The target is a LytTR family DNA-binding domain-containing protein from Bacilli.

Target sequence: MQDEIINNLKYCYDSIIKQKKYAKSLFKFSVNSTTYFIDINDILFIESSHIPHLLTLATVDSKYNFYGKISDIDKDYENLYKISRSCLVNPQNIKKIEFNKREIYLKENFVKKFSLSKSKFLKAYQP

Starting nanobody, numbered sequentially along its chain: QVQLQESGGGLVQAGGSLRLSCAASGNTSGTLIMGWYRQAPGKEREFVAAITRGGNTNYADSVKGRFTISRDNAKNTVYLQMNSLKPEDTAVYYCASKLETYWGQGTQVTVSS

Predicted complex (target, then binder):
Amino acid sequence: MQDEIINNLKYCYDSIIKQKKYAKSLFKFSVNSTTYFIDINDILFIESSHIPHLLTLATVDSKYNFYGKISDIDKDYENLYKISRSCLVNPQNIKKIEFNKREIYLKENFVKKFSLSKSKFLKAYQP
Amino acid sequence: QVQLQESGGGLVQAGGSLRLSCAASGNTSGTLIMGWYRQAPGKEREFVAAITRGGNTNYADSVKGRFTISRDNAKNTVYLQMNSLKPEDTAVYYCASKLETYWGQGTQVTVSS
């Protein structure tokens, strides 16, 4: 059962990658005069902080803070999925989904809550 | 961005069948999961079915056994085969993608007695 969920996510990820041609997989943001380019494959999540419009981006080994809107990023980056009003995840880094707790488990032991309204759409991943 | 265009709605008698299509255009990374919702007059929009790119599905209890969701990944198109239609299935049917970020304009399905 858990192997089937992992295989389904893996298949979906491979399909997305094969359909990209010459596409850049970089997430771009700026802090003051510095522009950062982060490999989207390394992104685990982007989420709101307690400071309005200040977002936290987490990779496997680093965190960054920058100003932006979750809704804009959701529309600008098709490989980052909005799981709640405050959080985007990269689906390739999902390890499991716990529907009873509304939790998505990511690499590096991060756990993020998803909105109840997303449950039925996400349940297509259940074996 | 992903644009969604539904087609295939219409008028059908109870017990009949209808096949809806939803063509997606734009970046296919946004079509990892696609689904159908419906909204009858005076009611809240409700989930009908969803399908992953790998073919896994989820259905609302009210349509299980009567509706089948499928997709053609090469055409970026999702289908809803609706059999044994009832007057209660009358609604505008909406296609959705990227966890409800994108919606089509909807297609009317009317099931007469």
């Amino acid at each position: 059962m858990q192997d089937e969920i992992i295989n389904n996510l893996k298949y979906c990820y491979d399909s997305i990658i094969k359909q990209k041609k010459y596409a850049k997989s970089l997430f771009k943001f700026s802090v003051n005069s510095t522009t950062y380019f982060i490999d989207i494959n390394d992104i685990l999540f982007i989420e709101s902080s307690h400071i309005p419009h200040l977002l936290t981006l987490a990779t496997v080994d680093s965190k960054y803070n920058f100003y932006g809107k979750i809704s804009d990023i959701d529309k600008d980056y098709e490989n980052l999925y909005k799981i709640s009003r405050s959080c985007l995840v990269n689906p390739q880094n999902i390890k499991k989904i716990e529907f009873n707790k509304r939790e998505i488990y990511l690499k590096e032991n991060f756990v993020k809550k998803f909105s109840l309204s997303k449950s039925k759409f996400l349940k297509a991943y259940q074996p | 961005q992903v644009q969604l265009q539904e087609s295939g709605g219409g008028l059908v008698q109870a017990g009949g069948s209808l096949r809806l299509s939803c063509a997606a255009s734009g970046n296919t990374s946004g079509t990892l999961i696609m689904g159908w919702y419906r909204q009858a007059p005076g009611k809240e929009r409700e989930f009908v079915a969803a399908i992953t790119r790998g073919g896994n599905t989820n259905y609302a209890d009210s349509v299980k056994g009567r509706f089948t969701i499928s997709r053609d990944n090469a055409k970026n198109t999702v289908y809803l085969q609706m059999n044994s239609l009832k007057p209660e299935d009358t609604a505008v049917y909406y296609c959705a993608s990227k966890l409800e970020t994108y919606w089509g304009q909807g297609t009317q399905v009317t099931v007469s007695s």

All structures and outcomes here are computed predictions of the binding interface, not measurements.

## Position 30 in CDR1

Does G30S improve, impair or maintain binding? It likely improves it. The binder's G30 only grazes target E78 and Y81, whereas serine hydrogen-bonds to E78. A small hydroxyl suits that carboxylate and plausibly outweighs the lost packing of binder L32 on target Y125. This variant becomes the running best.

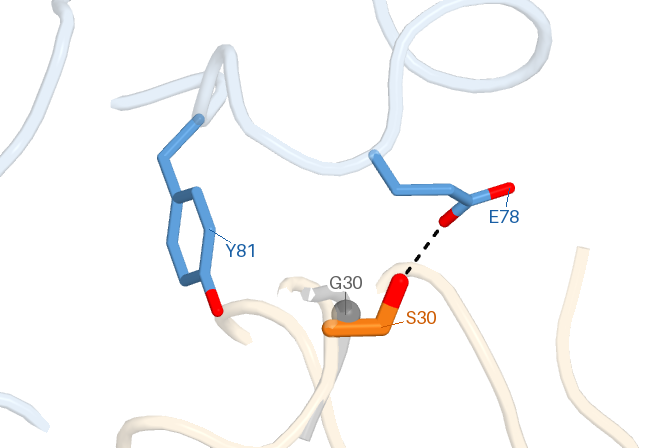
G30S near target E78 and Y81, with the old side chain gray, the new one orange and target residues blue. The close-ups each come from a single predicted structure, whose polar contacts are dashed; the text counts only contacts that most of the models share.

## Positions 32 and 100

Would you keep L32Y+E100G or drop it? Drop it; predicted binding suffers greatly. In CDR1, L32 has a backbone hydrogen bond with target Y81 and packs against Y81 and P91, but the bulkier tyrosine scarcely reaches Y81. In CDR3, glycine gives up the salt bridge from E100 to target K118. Either loss could contribute.

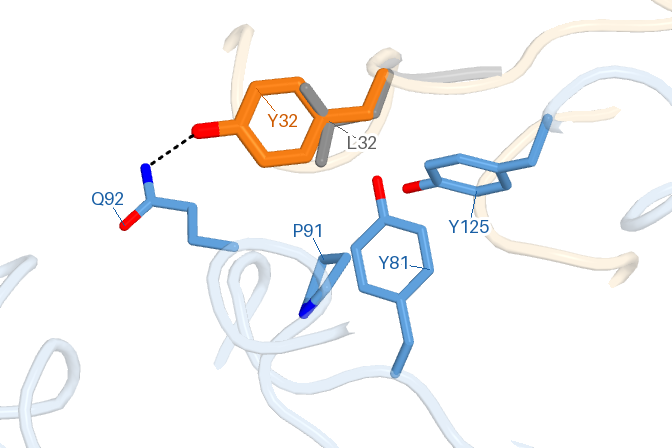
L32Y beside target Y81, P91 and Y125.

## Positions 29 and 52

Does S29K+T52F make a weaker binder? Yes, it is predicted to be weaker. K29 retains serine's contacts with target E78, N79 and Y81. In CDR2, F52 keeps target Y125 but trades A124 for Q126 and P127, while binder Y102 stops packing on E78. The ring may fit poorly, though the edits are not separated.

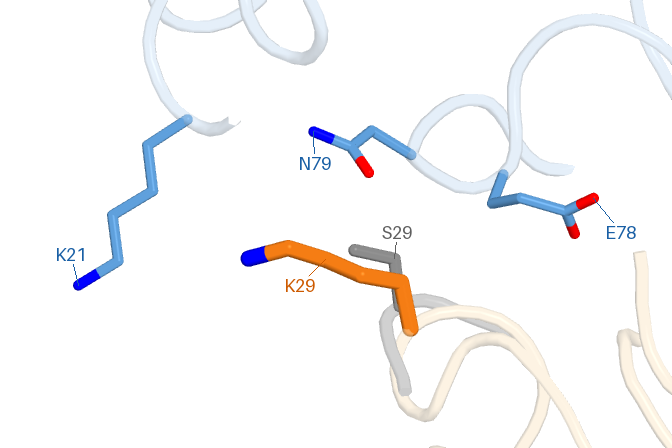
S29K near target K21, E78 and N79.

## Position 34

What would you estimate for M34V? It likely impairs binding severely. Both methionine and valine only brush target F121, and the contacts, including lost packing of binder S29 on target N79, explain little. Position 34 usually faces the nanobody's core, so a shorter, branched side chain may support CDR1 less well.

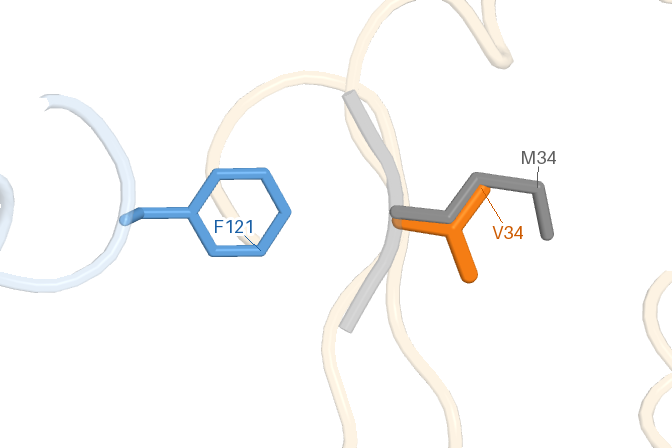
M34V near target F121.

## Position 35

Is G35V worth keeping? No; predicted binding suffers badly. The binder's G35 lies just within reach of target F121, and with valine there is no reliable model of the complex. Glycine's lack of a side chain probably leaves room that the target's ring needs.

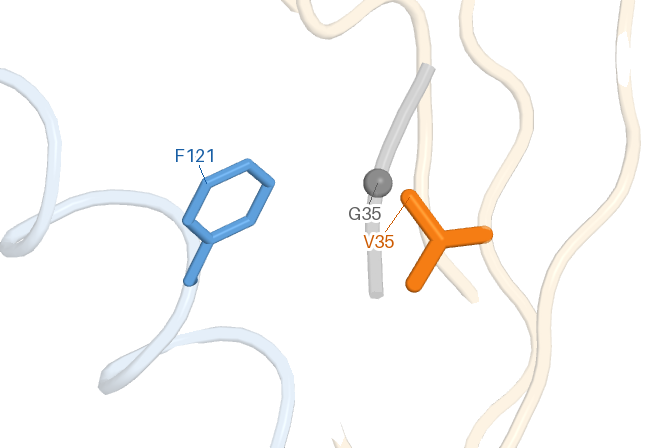
G35V near target F121.

## Position 30 again

Might S30F weaken the binder? Yes, it is expected to be much weaker. Phenylalanine cannot make serine's hydrogen bond to target E78, and no dependable binding pose emerges. A large nonpolar ring seems ill suited to this spot beside a carboxylate.

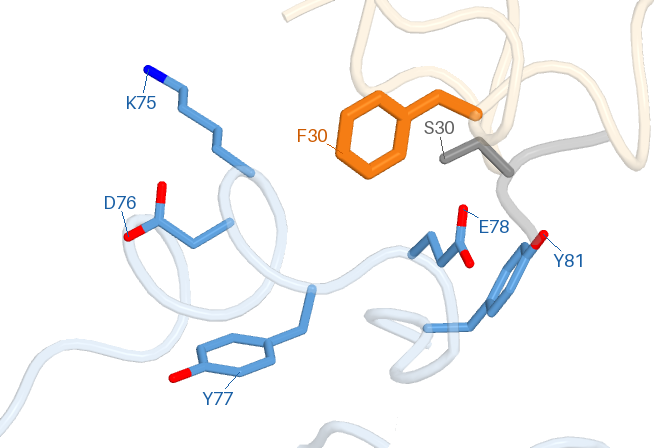
S30F near target Y77, E78 and Y81.

## Positions 30 and 32

Is S30N+L32Y likely to help, hurt or change nothing? It likely hurts a great deal. N30 rests against target E78 without serine's hydrogen bond, and binder Y102 also loses E78. Y32 again forfeits leucine's hold on target Y81 and P91. That repeat casts suspicion on tyrosine, although L32Y is never tested alone.

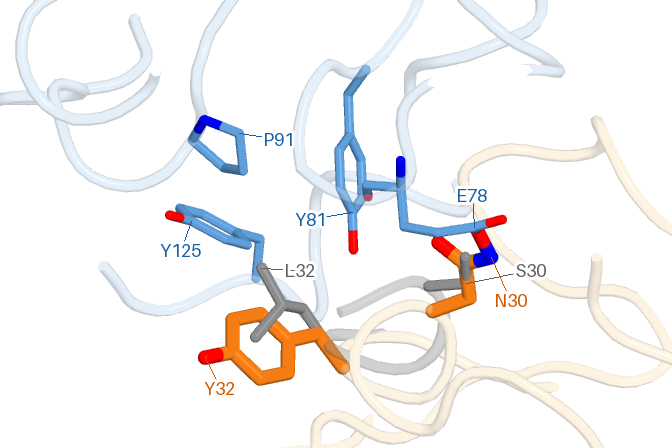
L32Y+S30N near target E78, Y81, P91 and Y125.

## Positions 29 and 100

Should S29K+E100N stay or go? Either way; predicted binding hardly shifts, and the running best stands. K29 again preserves serine's contacts, while N100 loses the salt bridge to target K118 and only skims the surface. That bridge may be dispensable, unless the lysine compensates. The result also points to T52F as the likelier problem in S29K+T52F.

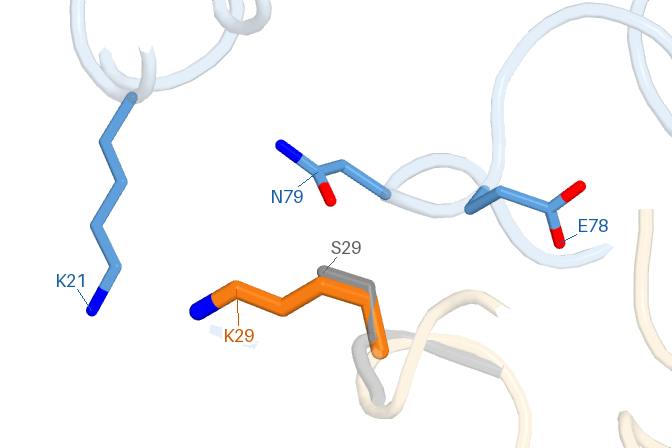
S29K near target K21, E78 and N79.

## Positions 50 and 99

Would A50N+L99F bind more weakly? Yes, far more weakly in the prediction. In CDR2, A50 packs on target F121. In CDR3, L99 nestles among target Y81, K118, F121 and L122. The variant has no trustworthy pose, perhaps because a polar amide or a larger ring crowds this mostly hydrophobic patch.

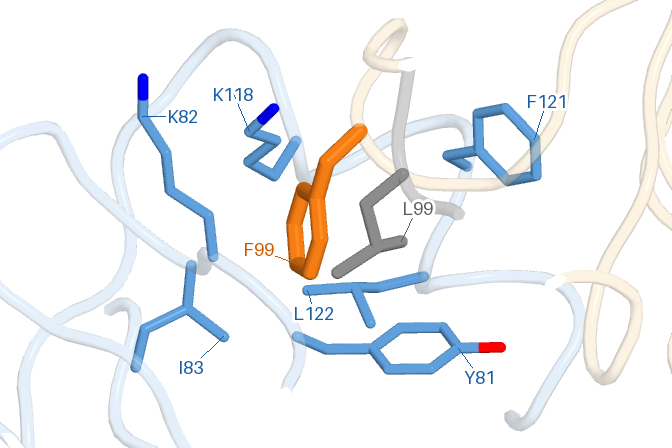
L99F laid onto the earlier design's pose, near target Y81, K118, F121 and L122.

## Positions 52 and 96

How would you expect T52M+A96V to affect binding? It likely improves it. M52 keeps threonine's contacts with target A124 and Y125 and extends to Q126, while V96 offers target F121 more nonpolar surface than alanine does. Binder N56 gains a hydrogen bond to the A124 backbone, and L32 regains Y125. Fuller packing may explain the gain, and both edits enter the running best.

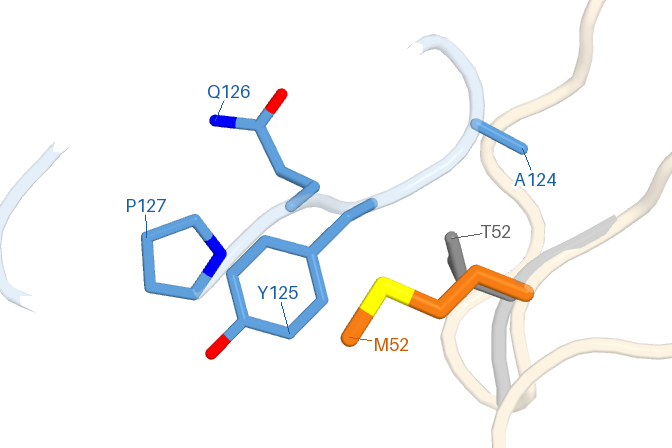
T52M beside target A124, Y125 and Q126.

## Positions 27 and 101

Keep N27T+T101I, or drop it? Drop it; computed binding falls sharply. In CDR1, N27 lies against target E78, and in CDR3, T101 hydrogen-bonds to target D74. The variant cannot be placed with confidence. Isoleucine has no hydroxyl to offer D74, a plausible cost, but N27T may matter too.

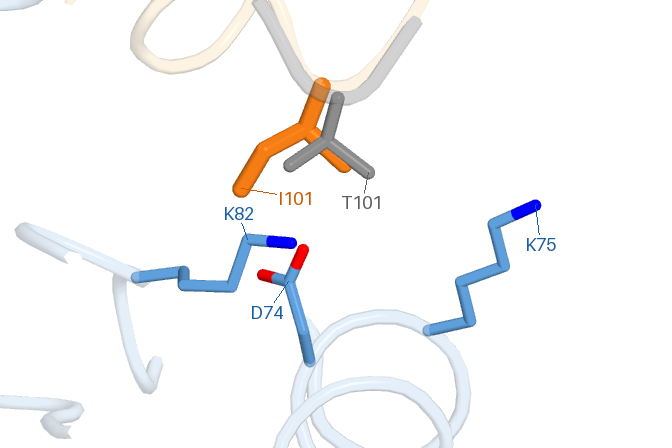
T101I laid onto the earlier design's pose, near target D74, K75 and K82.

## Another pair at 29 and 100

Is S29V+E100S a weaker binder? Yes, much weaker by prediction. V29 keeps target N79 and Y81 but leaves E78, and S100 loses the K118 salt bridge. Binder L32 and N56 also lose their hydrogen bonds to target Y81 and A124. Since the bridge seems expendable in S29K+E100N, branched valine disturbing CDR1 is a reasonable guess.

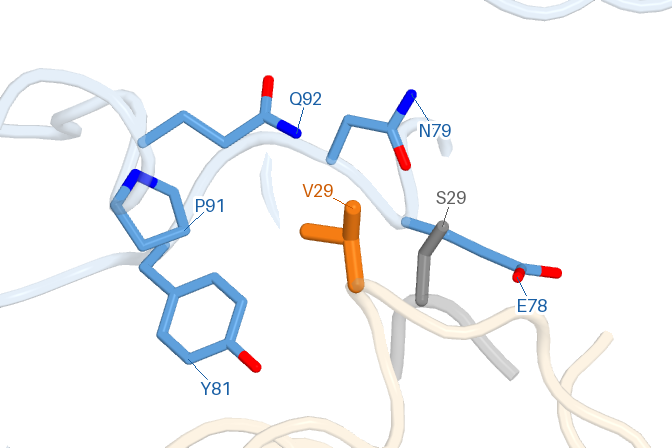
S29V near target E78, N79 and Y81.

## Positions 30 and 99

Does S30K+L99V improve, impair or maintain binding? It likely impairs it heavily, leaving no convincing pose. Lysine could in principle pair with target E78, but it is much longer than the serine that hydrogen-bonds there. Valine may be too short to fill leucine's place among target Y81, F121 and L122. Either edit could be responsible.

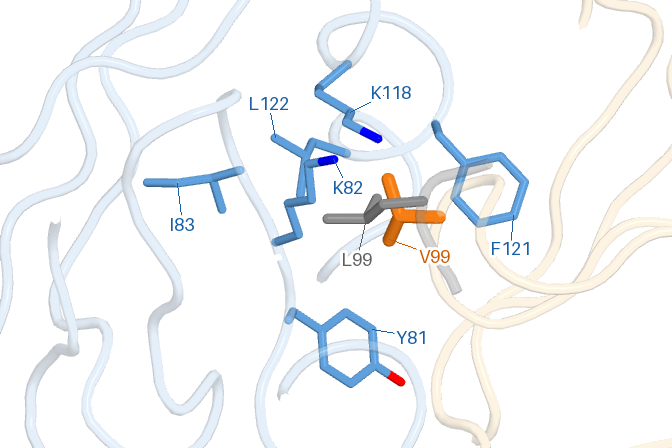
L99V among target Y81, K118, F121 and L122.

## Positions 97 and 100

Would you keep S97V+E100G? Keep it; predicted binding improves, and both edits join the running best. S97 has no steady target contact, and V97 just grazes F121. G100 gives up the K118 salt bridge and makes no lasting contact. The contacts do not explain the gain, which might come from the shape of CDR3. The result does further implicate L32Y in L32Y+E100G.

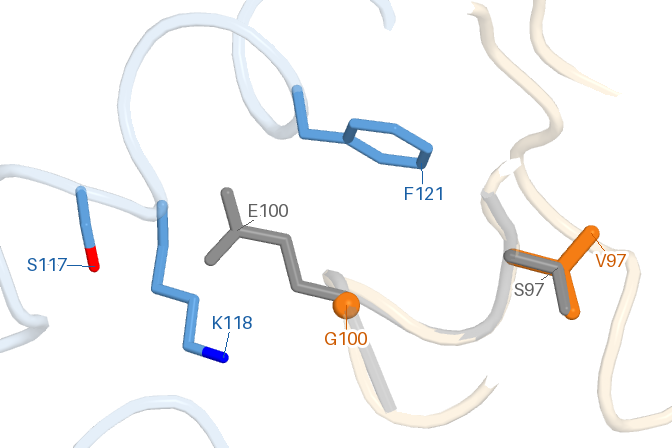
S97V+E100G near target S117, K118 and F121.

## Positions 29 and 56

Could S29I+N56L make the binder weaker? Yes, it is predicted to be far weaker, with no secure pose. Leucine cannot reproduce the side-chain hydrogen bond from N56 to the backbone of target A124. Isoleucine, like valine earlier, puts a branched nonpolar group where S29 meets target E78 and N79. Both are plausible liabilities.

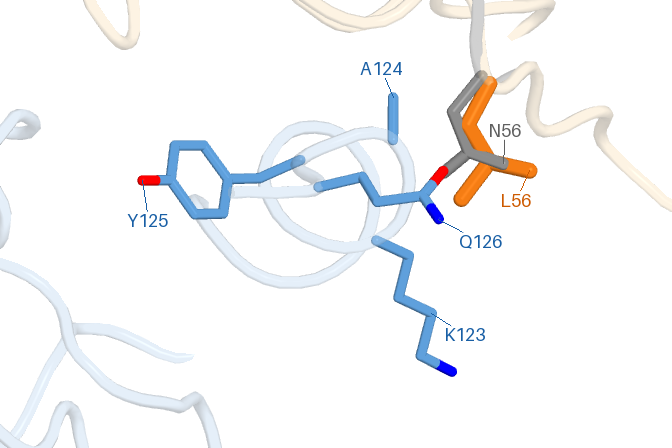
N56L laid onto the earlier design's pose, near target A124, Y125 and Q126.

## Position 99

What is your estimate for L99P? It likely impairs binding drastically. L99 packs on target Y81, F121 and L122 and makes a backbone hydrogen bond with K118, whereas the proline variant yields no reliable complex. Proline lacks both leucine's reach and a backbone NH, and it may also distort CDR3.

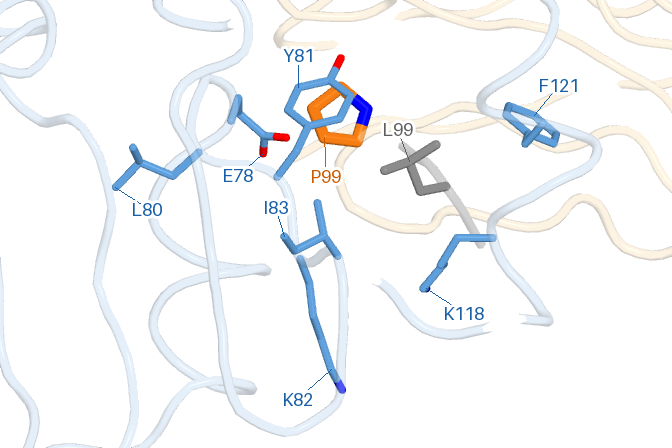
L99P laid onto the earlier design's pose, near target Y81, K118 and F121.

## Positions 52 and 96 again

Would you take M52F+V96A forward? No; modelled binding deteriorates greatly, and the pose becomes uncertain. M52 lies along target Y125 and Q126, where a rigid ring may adapt less well than a flexible chain. Returning V96 to alanine also trims the side chain facing target F121. Their separate effects remain unknown.

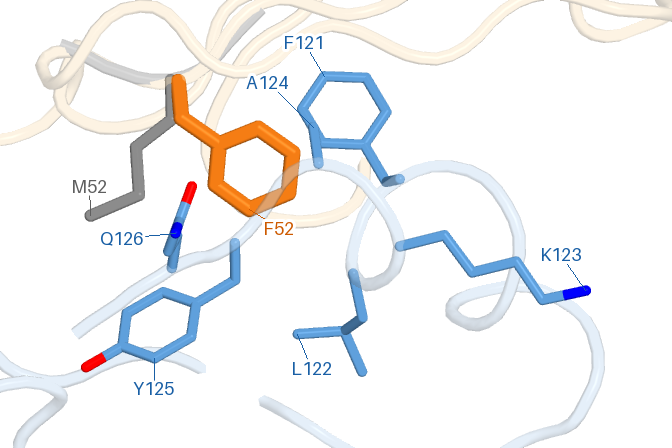
M52F laid onto the earlier design's pose, near target A124, Y125 and Q126.

## Position 102

Does Y102F weaken the binder? It is predicted to be about equivalent, so the running best stays. Removing the hydroxyl ends this CDR3 residue's hydrogen bond to target E78, and binder Q1 loses its own bond there. F102 packs on target K75 instead, which may offset the losses.

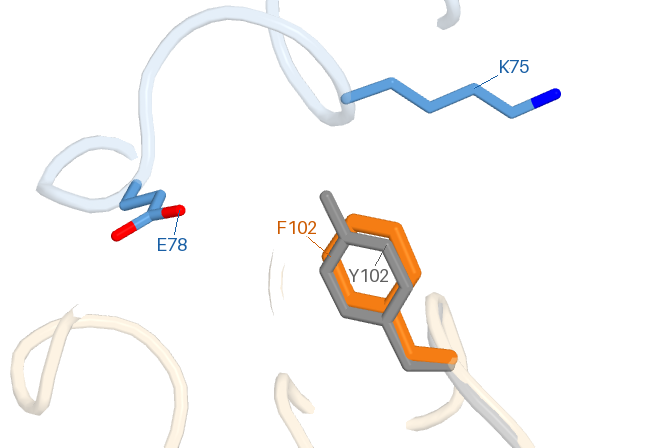
Y102F near target K75 and E78.

## What this target wants

The best design overall carries G30S+T52M+A96V+S97V+E100G. It is predicted to bind far better than the start, with a confidently modelled interface.

Final sequence: QVQLQESGGGLVQAGGSLRLSCAASGNTSSTLIMGWYRQAPGKEREFVAAIMRGGNTNYADSVKGRFTISRDNAKNTVYLQMNSLKPEDTAVYYCVVKLGTYWGQGTQVTVSS

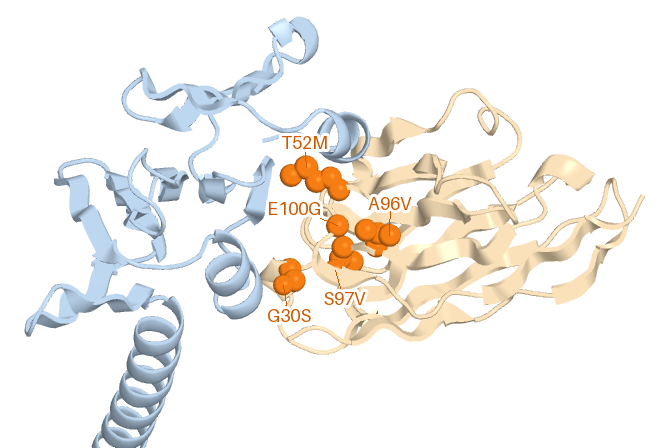
The whole final complex, with the target pale blue, the binder pale orange and side chains that differ from the start as orange spheres.

The predictions favor a close hydrophobic fit around target F121, supplied by binder I33, Y37, F47, A50, V96 and L99, with glycine left at 35. Leucines at 32 and 99 pack on target Y81, and flexible M52 covers Y125 and Q126. Nearby, binder N56 and N58 hydrogen-bond to the target backbone at A124 and K120.

At the target's acidic residues, the predictions favor polar partners: a small hydroxyl at binder position 30 for E78, and K98 and T101 for D74. K98 also bonds to the target backbone at D74, Y77 and L80, though no variant tests it. The K118 salt bridge and the hydroxyl of binder Y102 appear optional.

The clearest edits to avoid are M34V, G35V, S30F and L99P, each strongly disfavored on its own. Paired edits also suggest caution with aromatic rings at binder positions 32 and 52, branched nonpolar side chains at 29, and any replacement for L99.